User: The target is a Pseudovibrio protein containing a TetR-like transcriptional regulator DNA-binding domain: MPEQTTKRGRPQNTELTRQILSTTLNTLAKNGYHGTSTQQIAELTGTSKQALYRRWPNKAALALEALRYGFRQVPPVYPGMSSFQNDLLEAVTGILTALHDTPLGTAWLTLLAEPSLAEELTLIEGEQRTHFRQIFVYWNTTASMEASIDQLLGFVFFTSLVRGRKPSLREITELIQSVISRS

The starting design is a 71-residue minibinder: MERDLEGMPPDVRELVLVLREVAEEFVEFARSRGVKIESEEDAVRVFSSFYAEIVARARERFAALKAARAR

Backbone model:
Amino acid sequence: MPEQTTKRGRPQNTELTRQILSTTLNTLAKNGYHGTSTQQIAELTGTSKQALYRRWPNKAALALEALRYGFRQVPPVYPGMSSFQNDLLEAVTGILTALHDTPLGTAWLTLLAEPSLAEELTLIEGEQRTHFRQIFVYWNTTASMEASIDQLLGFVFFTSLVRGRKPSLREITELIQSVISRS
Amino acid sequence: MERDLEGMPPDVRELVLVLREVAEEFVEFARSRGVKIESEEDAVRVFSSFYAEIVARARERFAALKAARAR
Repeated sequence: MPEQTTKRGRPQNTELTRQILSTTLNTLAKNGYHGTSTQQIAELTGTSKQALYRRWPNKAALALEALRYGFRQVPPVYPGMSSFQNDLLEAVTGILTALHDTPLGTAWLTLLAEPSLAEELTLIEGEQRTHFRQIFVYWNTTASMEASIDQLLGFVFFTSLVRGRKPSLREITELIQSVISRS
Repeated sequence: MERDLEGMPPDVRELVLVLREVAEEFVEFARSRGVKIESEEDAVRVFSSFYAEIVARARERFAALKAARAR
């Protein structure tokens, strides 16, 4: 990759992509899916509608990639730095922090309201399940792994998206202890 | 702490209300089968155990409401 007209490893292209995806995520959360247009995103980010369509062929593709971008901002958990319990606590707390402290939670709900996106949203959830699987596999606790992940993700979804509240550290810890005692 | 429903886009607000309705139906179902639900913590355990079913039922109900509105 040459350093064409950009500087230091193409920071302009990387920065513009990040701006497009974060702006889309924020716009989804504020205006809803039907209140978000590719023209609006182009104007807010200083690019053109045609440039966006070359990269994302429709609004759905752009919106789904913005959601993936939002989940990618959750700090990764590298298992084995502490304990099984602490690795799970870090993973659950990280997702909850992103859902409450950024547009991610409302943007996720915005896309969940669109029936045509159901299959793609299931794939994005599967990506999050993989992060939890890596923790369970590292600690050799795979008997009931999928049921345990269902409980962890269900807790996150219920408290953050359904109730709209950030659970306390005590609630999170008690859930994790219950999950661990089952395995 | 608590996410403000009035600040959400209208479709999102409606989906959240449907999600809450469906979640409460699952709590009532569990209670009718003898599950002791006396605290928020008990309710959270029910919701967590039926996460996928609640989401699927709520999306189906929400889609039906949108379709009925389109007439």

Where do they meet?

Expert: All structures and outcomes here are computed predictions, so real binding may differ. Two binder helices lie across a largely hydrophobic site that includes target L109 to A113 and F155 to V162. At its edge are target R163 and R165, and the binder's N-terminal loop runs beside target G164.

User: What does L19D do in the binder's first helix?

Expert: L19D is predicted to be strongly deleterious. The leucine rests against target F157 and V162, whereas the aspartate variant cannot be placed reliably on the target. Burying a charge against those nonpolar side chains is probably costly.

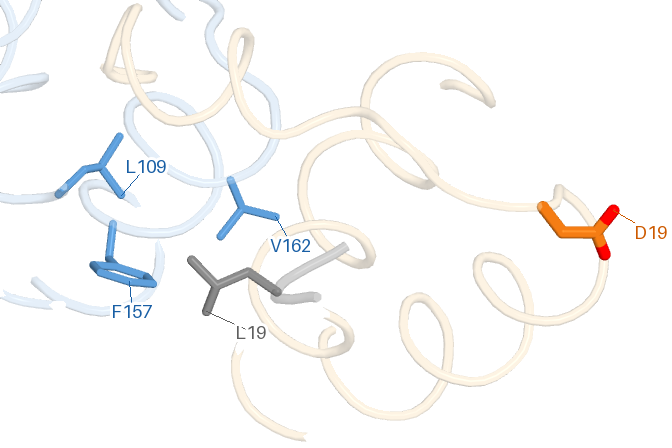
L19D laid onto the earlier design's pose, with the old side chain gray, the new one orange and target L109, F157 and V162 blue. Dashes in these pictures mark polar contacts in a single prediction; a bond that most other predictions lack is treated as absent in the text.

User: And R20V, next door?

Expert: R20V comes out behind in the prediction. Valine still touches target V162 but cannot make arginine's hydrogen bonds to the backbone of V162 and R163. Binder R3 also loses a hydrogen bond to target S160. Position 20 seems to suit a longer, polar side chain.

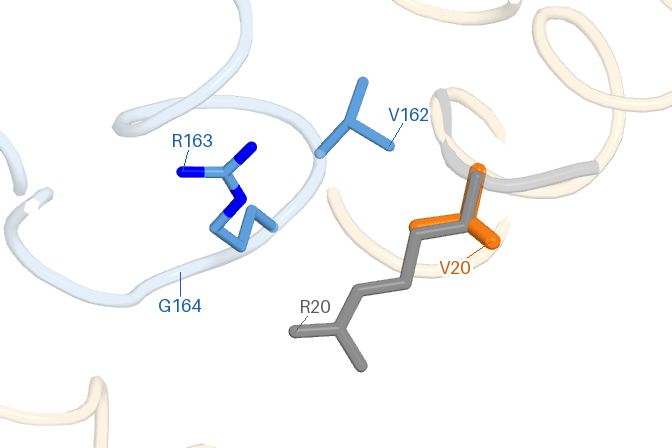
R20V beside target V162, R163 and G164.

User: How does L19V fare?

Expert: L19V is a poorer predicted binder. Valine gives up the contacts with target F157 and V162 and only grazes L161, with a few shifts elsewhere. It is hydrophobic, but apparently too short to fill leucine's space.

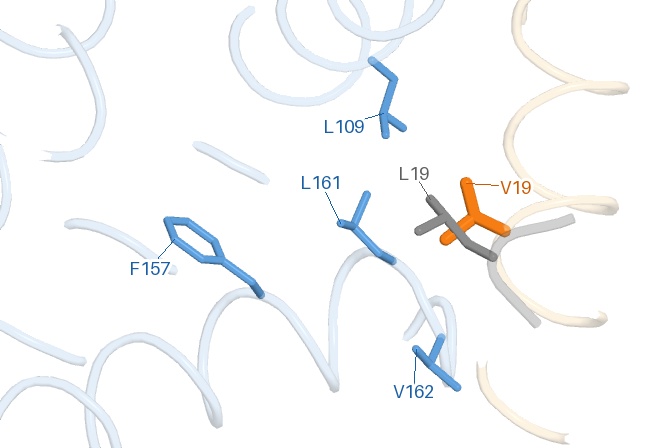
L19V with target L109, F157, L161 and V162.

User: What about M1E, at the N-terminus?

Expert: M1E is predicted to be neutral. Either residue merely brushes target H100 and G164 to K166, so there is probably little to gain or lose.

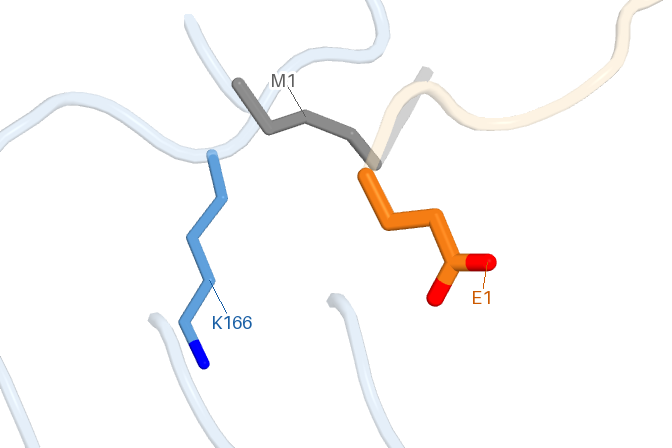
L1-position swap M1E near target K166.

User: And F62L, in the second helix?

Expert: F62L comes out level in the prediction. Leucine meets target A113 as phenylalanine does, suggesting that this contact needs no aromatic ring. Binder R20 and R59 lose some packing without evident cost.

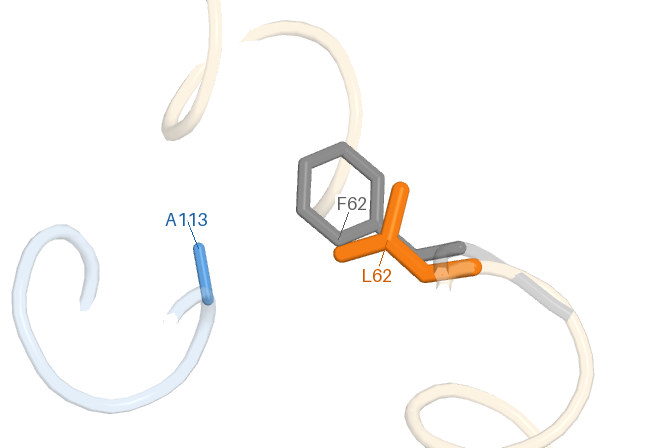
F62L next to target A113.

User: What happens with V44T on that helix?

Expert: V44T makes no appreciable difference in silico. Threonine keeps valine's contact with target F155, loses F158 and adds a hydrogen bond to R163, plausibly an even trade. The starting sequence remains the best design so far.

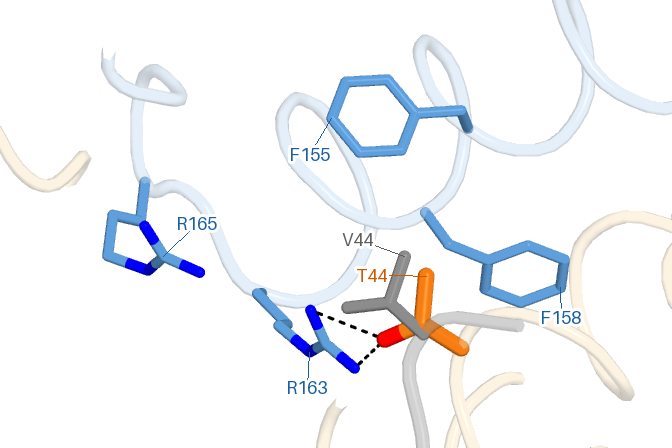
V44T among target F155, F158, R163 and R165.

User: Back at position 19, what does L19K do?

Expert: L19K is a large predicted loss. Where leucine sits against target F157 and V162, lysine leaves the binder without a dependable placement. Taken with aspartate, this suggests that the patch rejects charge of either sign.

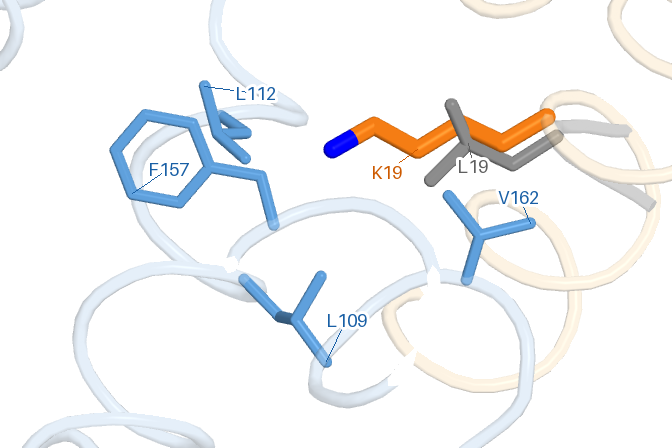
L19K with target L109, L112, F157 and V162.

User: How about F47Y, in the second helix?

Expert: F47Y is predicted to be beneficial, and this variant becomes the best design so far. Both rings lie against target F158. Elsewhere, binder V16 gains contact with target V162, binder E40 with target R163, and binder E41 forms a salt bridge to target R170, while binder V44 leaves F158. The hydroxyl has no clear partner, so the benefit may come from this resettling.

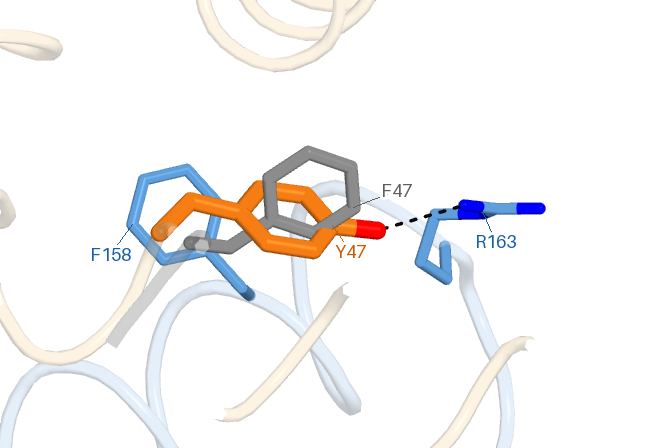
F47Y beside target F158 and R163.

User: With Y47 in place, what does Y51F do?

Expert: Y51F underperforms in silico. This second-helix tyrosine contacts target L153, G154, F157 and F158, while phenylalanine keeps only F157 and F158. Binder E40 also loses its packing against target R163. The hydroxyl may help seat the ring, although its hydrogen bond to target E125 in the starting design is already absent before this swap.

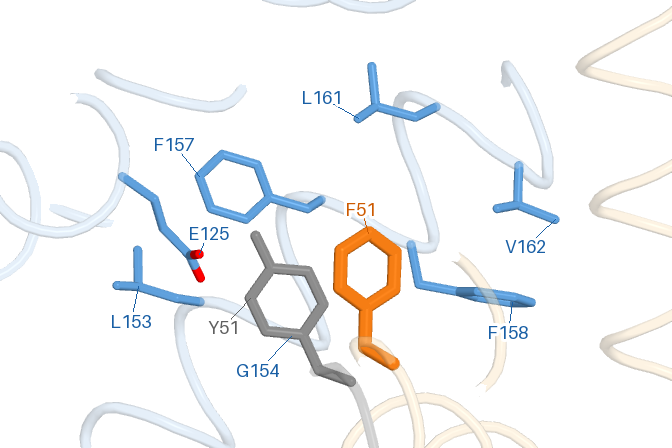
Y51F with target residues including E125, L153, G154, F157 and F158.

User: And R3E, in the N-terminal loop?

Expert: R3E is neither a predicted gain nor a loss. Arginine's hydrogen bonds with the backbone of target L99 and G164 disappear, and glutamate finds no lasting partner. Binder D4 now touches G164, which may compensate.

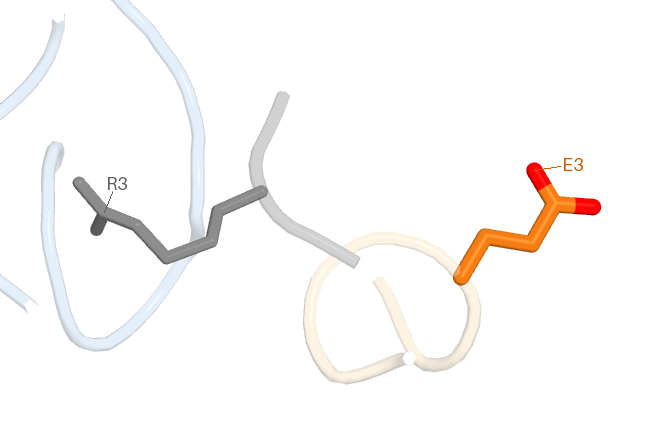
R3E, with the old binder laid onto the new pose.

User: What about its neighbour, E2S?

Expert: E2S is predicted to be neutral. Glutamate only skims target G164 and R165, while serine hydrogen-bonds to the G164 backbone. Binder E40 loses packing against target R163, which might offset the new bond.

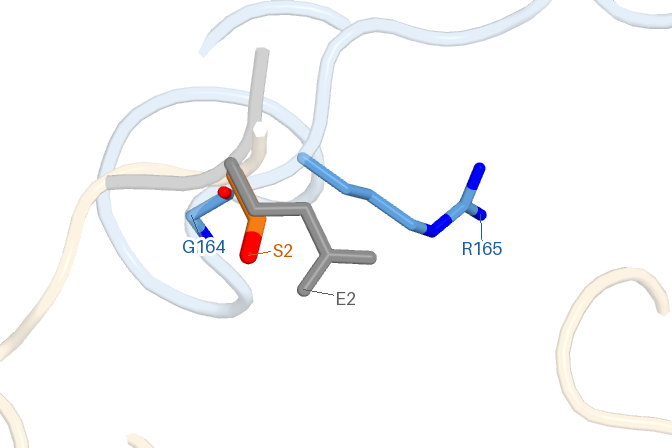
E2S near target G164 and R165.

User: How does V12T do in the first helix?

Expert: V12T comes out ahead in the prediction and joins Y47 in the best design so far. Threonine has nearly valine's shape and preserves its contacts with target L109 and T110, while adding a hydrogen bond to T110. That extra bond, with no packing sacrificed, probably explains the gain.

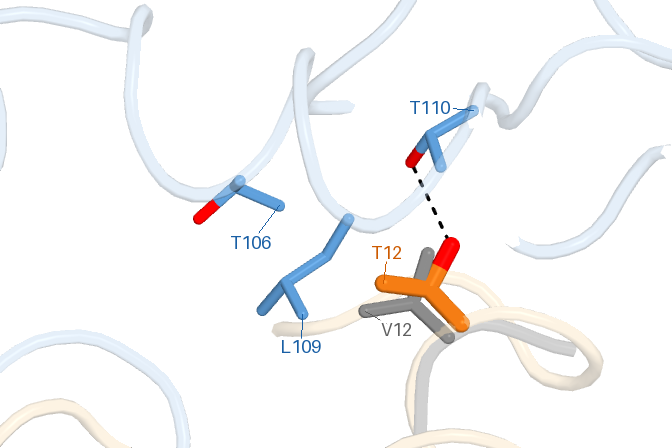
V12T against target T106, L109 and T110.

User: What does R20E do on that background?

Expert: R20E performs about equally in silico, so R20 stays. Glutamate loses the hydrogen bond to the backbone of target V162 but still touches that residue, and it replaces a like-charge approach to target R163 with a salt bridge. Unlike valine, it seems to exchange one useful polar interaction for another.

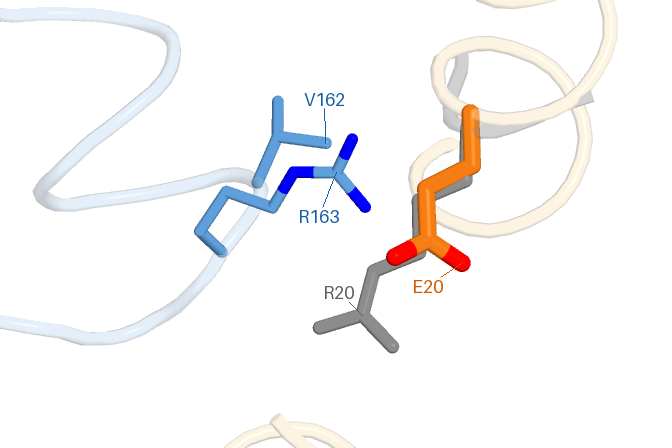
R20E beside target V162 and R163.

User: And L15D, also in the first helix?

Expert: L15D is a far poorer predicted binder. Leucine covers target L112 and A113, whereas aspartate reaches only A113. Other contacts shift, including a new salt bridge from binder E24 to target R163, but these apparently cannot make up for a short, charged side chain on a nonpolar patch.

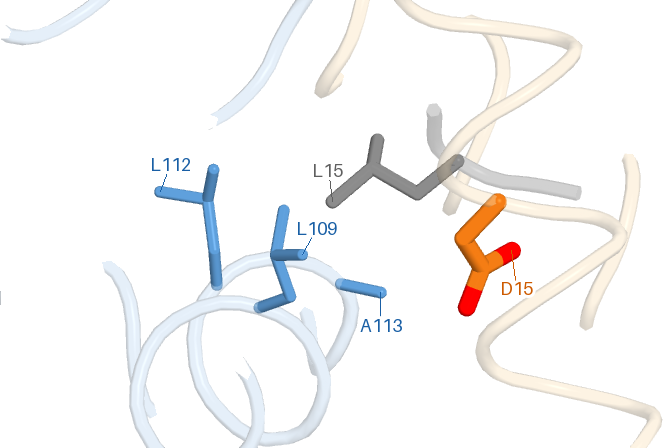
L15D with target L109, L112 and A113.

User: Returning to position 47, what about Y47E?

Expert: Y47E outperforms the best design so far in silico and is carried forward with T12. Glutamate keeps tyrosine's contact with target F158 and adds a salt bridge to R163. Among other shifts, binder R20 gains a hydrogen bond to the R163 backbone, and the backbone of binder R45 gains one to target Q151. A polar tip may suit this spot between an aromatic ring and a charge.

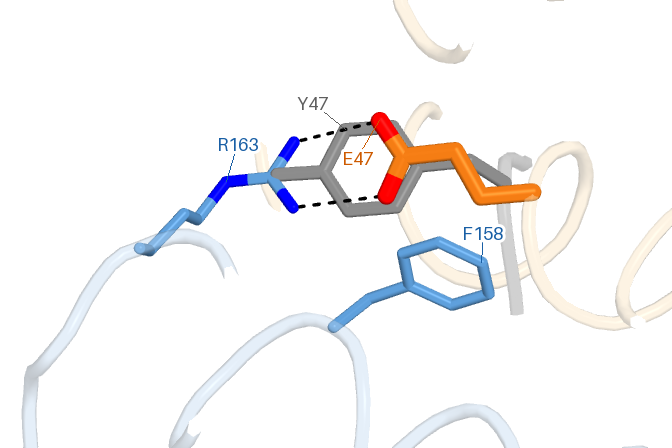
Y47E next to target F158 and R163.

User: What does E2D do in the loop?

Expert: E2D leaves the prediction essentially unchanged and is not kept. Both acidic residues lean against target R165, so the shorter reach seems unimportant.

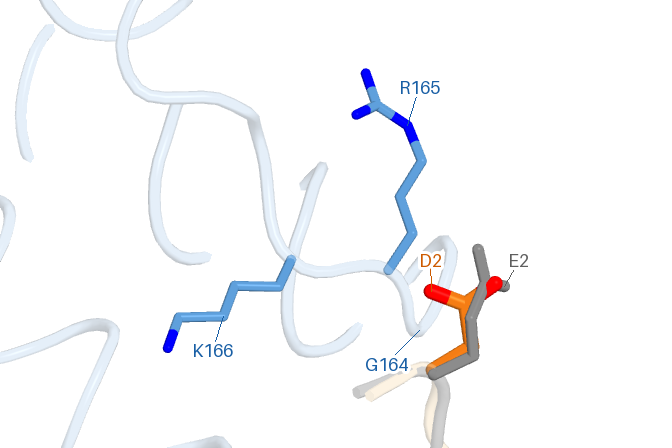
E2D near target G164, R165 and K166.

User: And E47N?

Expert: E47N is predicted to be neutral, so E47 stays. Asparagine retains contact with target F158 but loses the salt bridge to R163, while binder E40 no longer sits close to the like charge of target E171. The salt bridge thus looks dispensable, and a smaller polar side chain may matter more than charge.

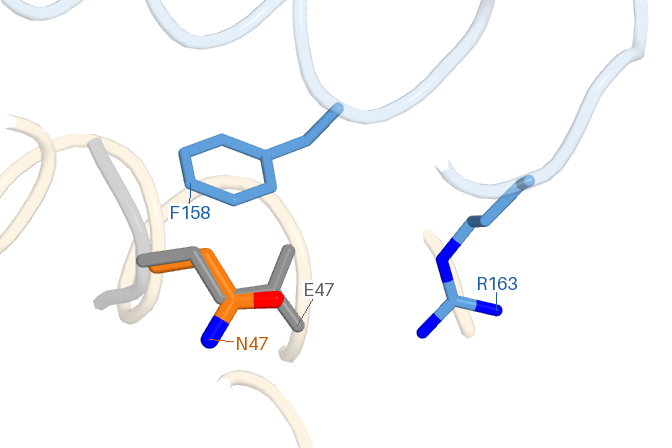
E47N beside target F158 and R163.

User: Which design is best overall?

Expert: The variant carrying V12T/F47E, with position 47 reached by way of tyrosine, is a far better predicted binder than the start, and its interface is modelled with confidence. Its sequence is: MERDLEGMPPDTRELVLVLREVAEEFVEFARSRGVKIESEEDAVRVESSFYAEIVARARERFAALKAARAR

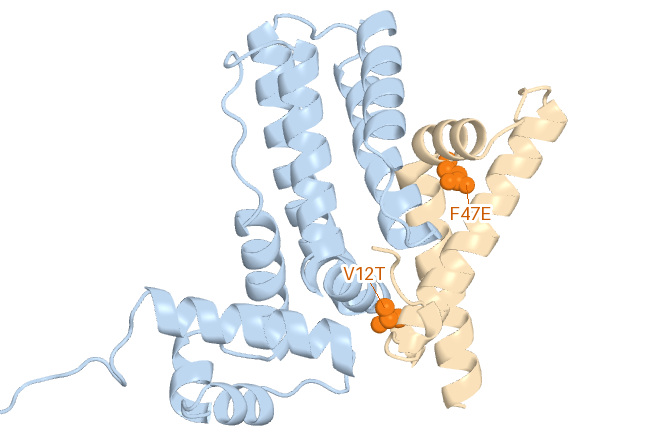
The whole final complex, with the target pale blue, the binder pale orange and the side chains changed by V12T/F47E as orange spheres.

User: So what does this target want from a binder?

Expert: The predictions favor a hydrophobic centre with polar residues around it. Binder L15 on target L112 and A113, and binder L19 on target F157 and V162, appear to carry the interface, along with binder Y51 against target L153, F157 and F158. They disfavor aspartate at 15, either charge or the shorter valine at 19, and removing the hydroxyl at 51.

Around that centre, they favor threonine at binder position 12, which both fits against and hydrogen-bonds to target T110. Position 47 does best with glutamate or asparagine beside target F158. Position 20 suits arginine or glutamate, which can make polar contacts near target V162 and R163, rather than valine. The swaps at binder positions 1 to 3, 44 and 62 make little predicted difference, even when they add a hydrogen bond, so a new polar contact looks most promising where the existing packing survives.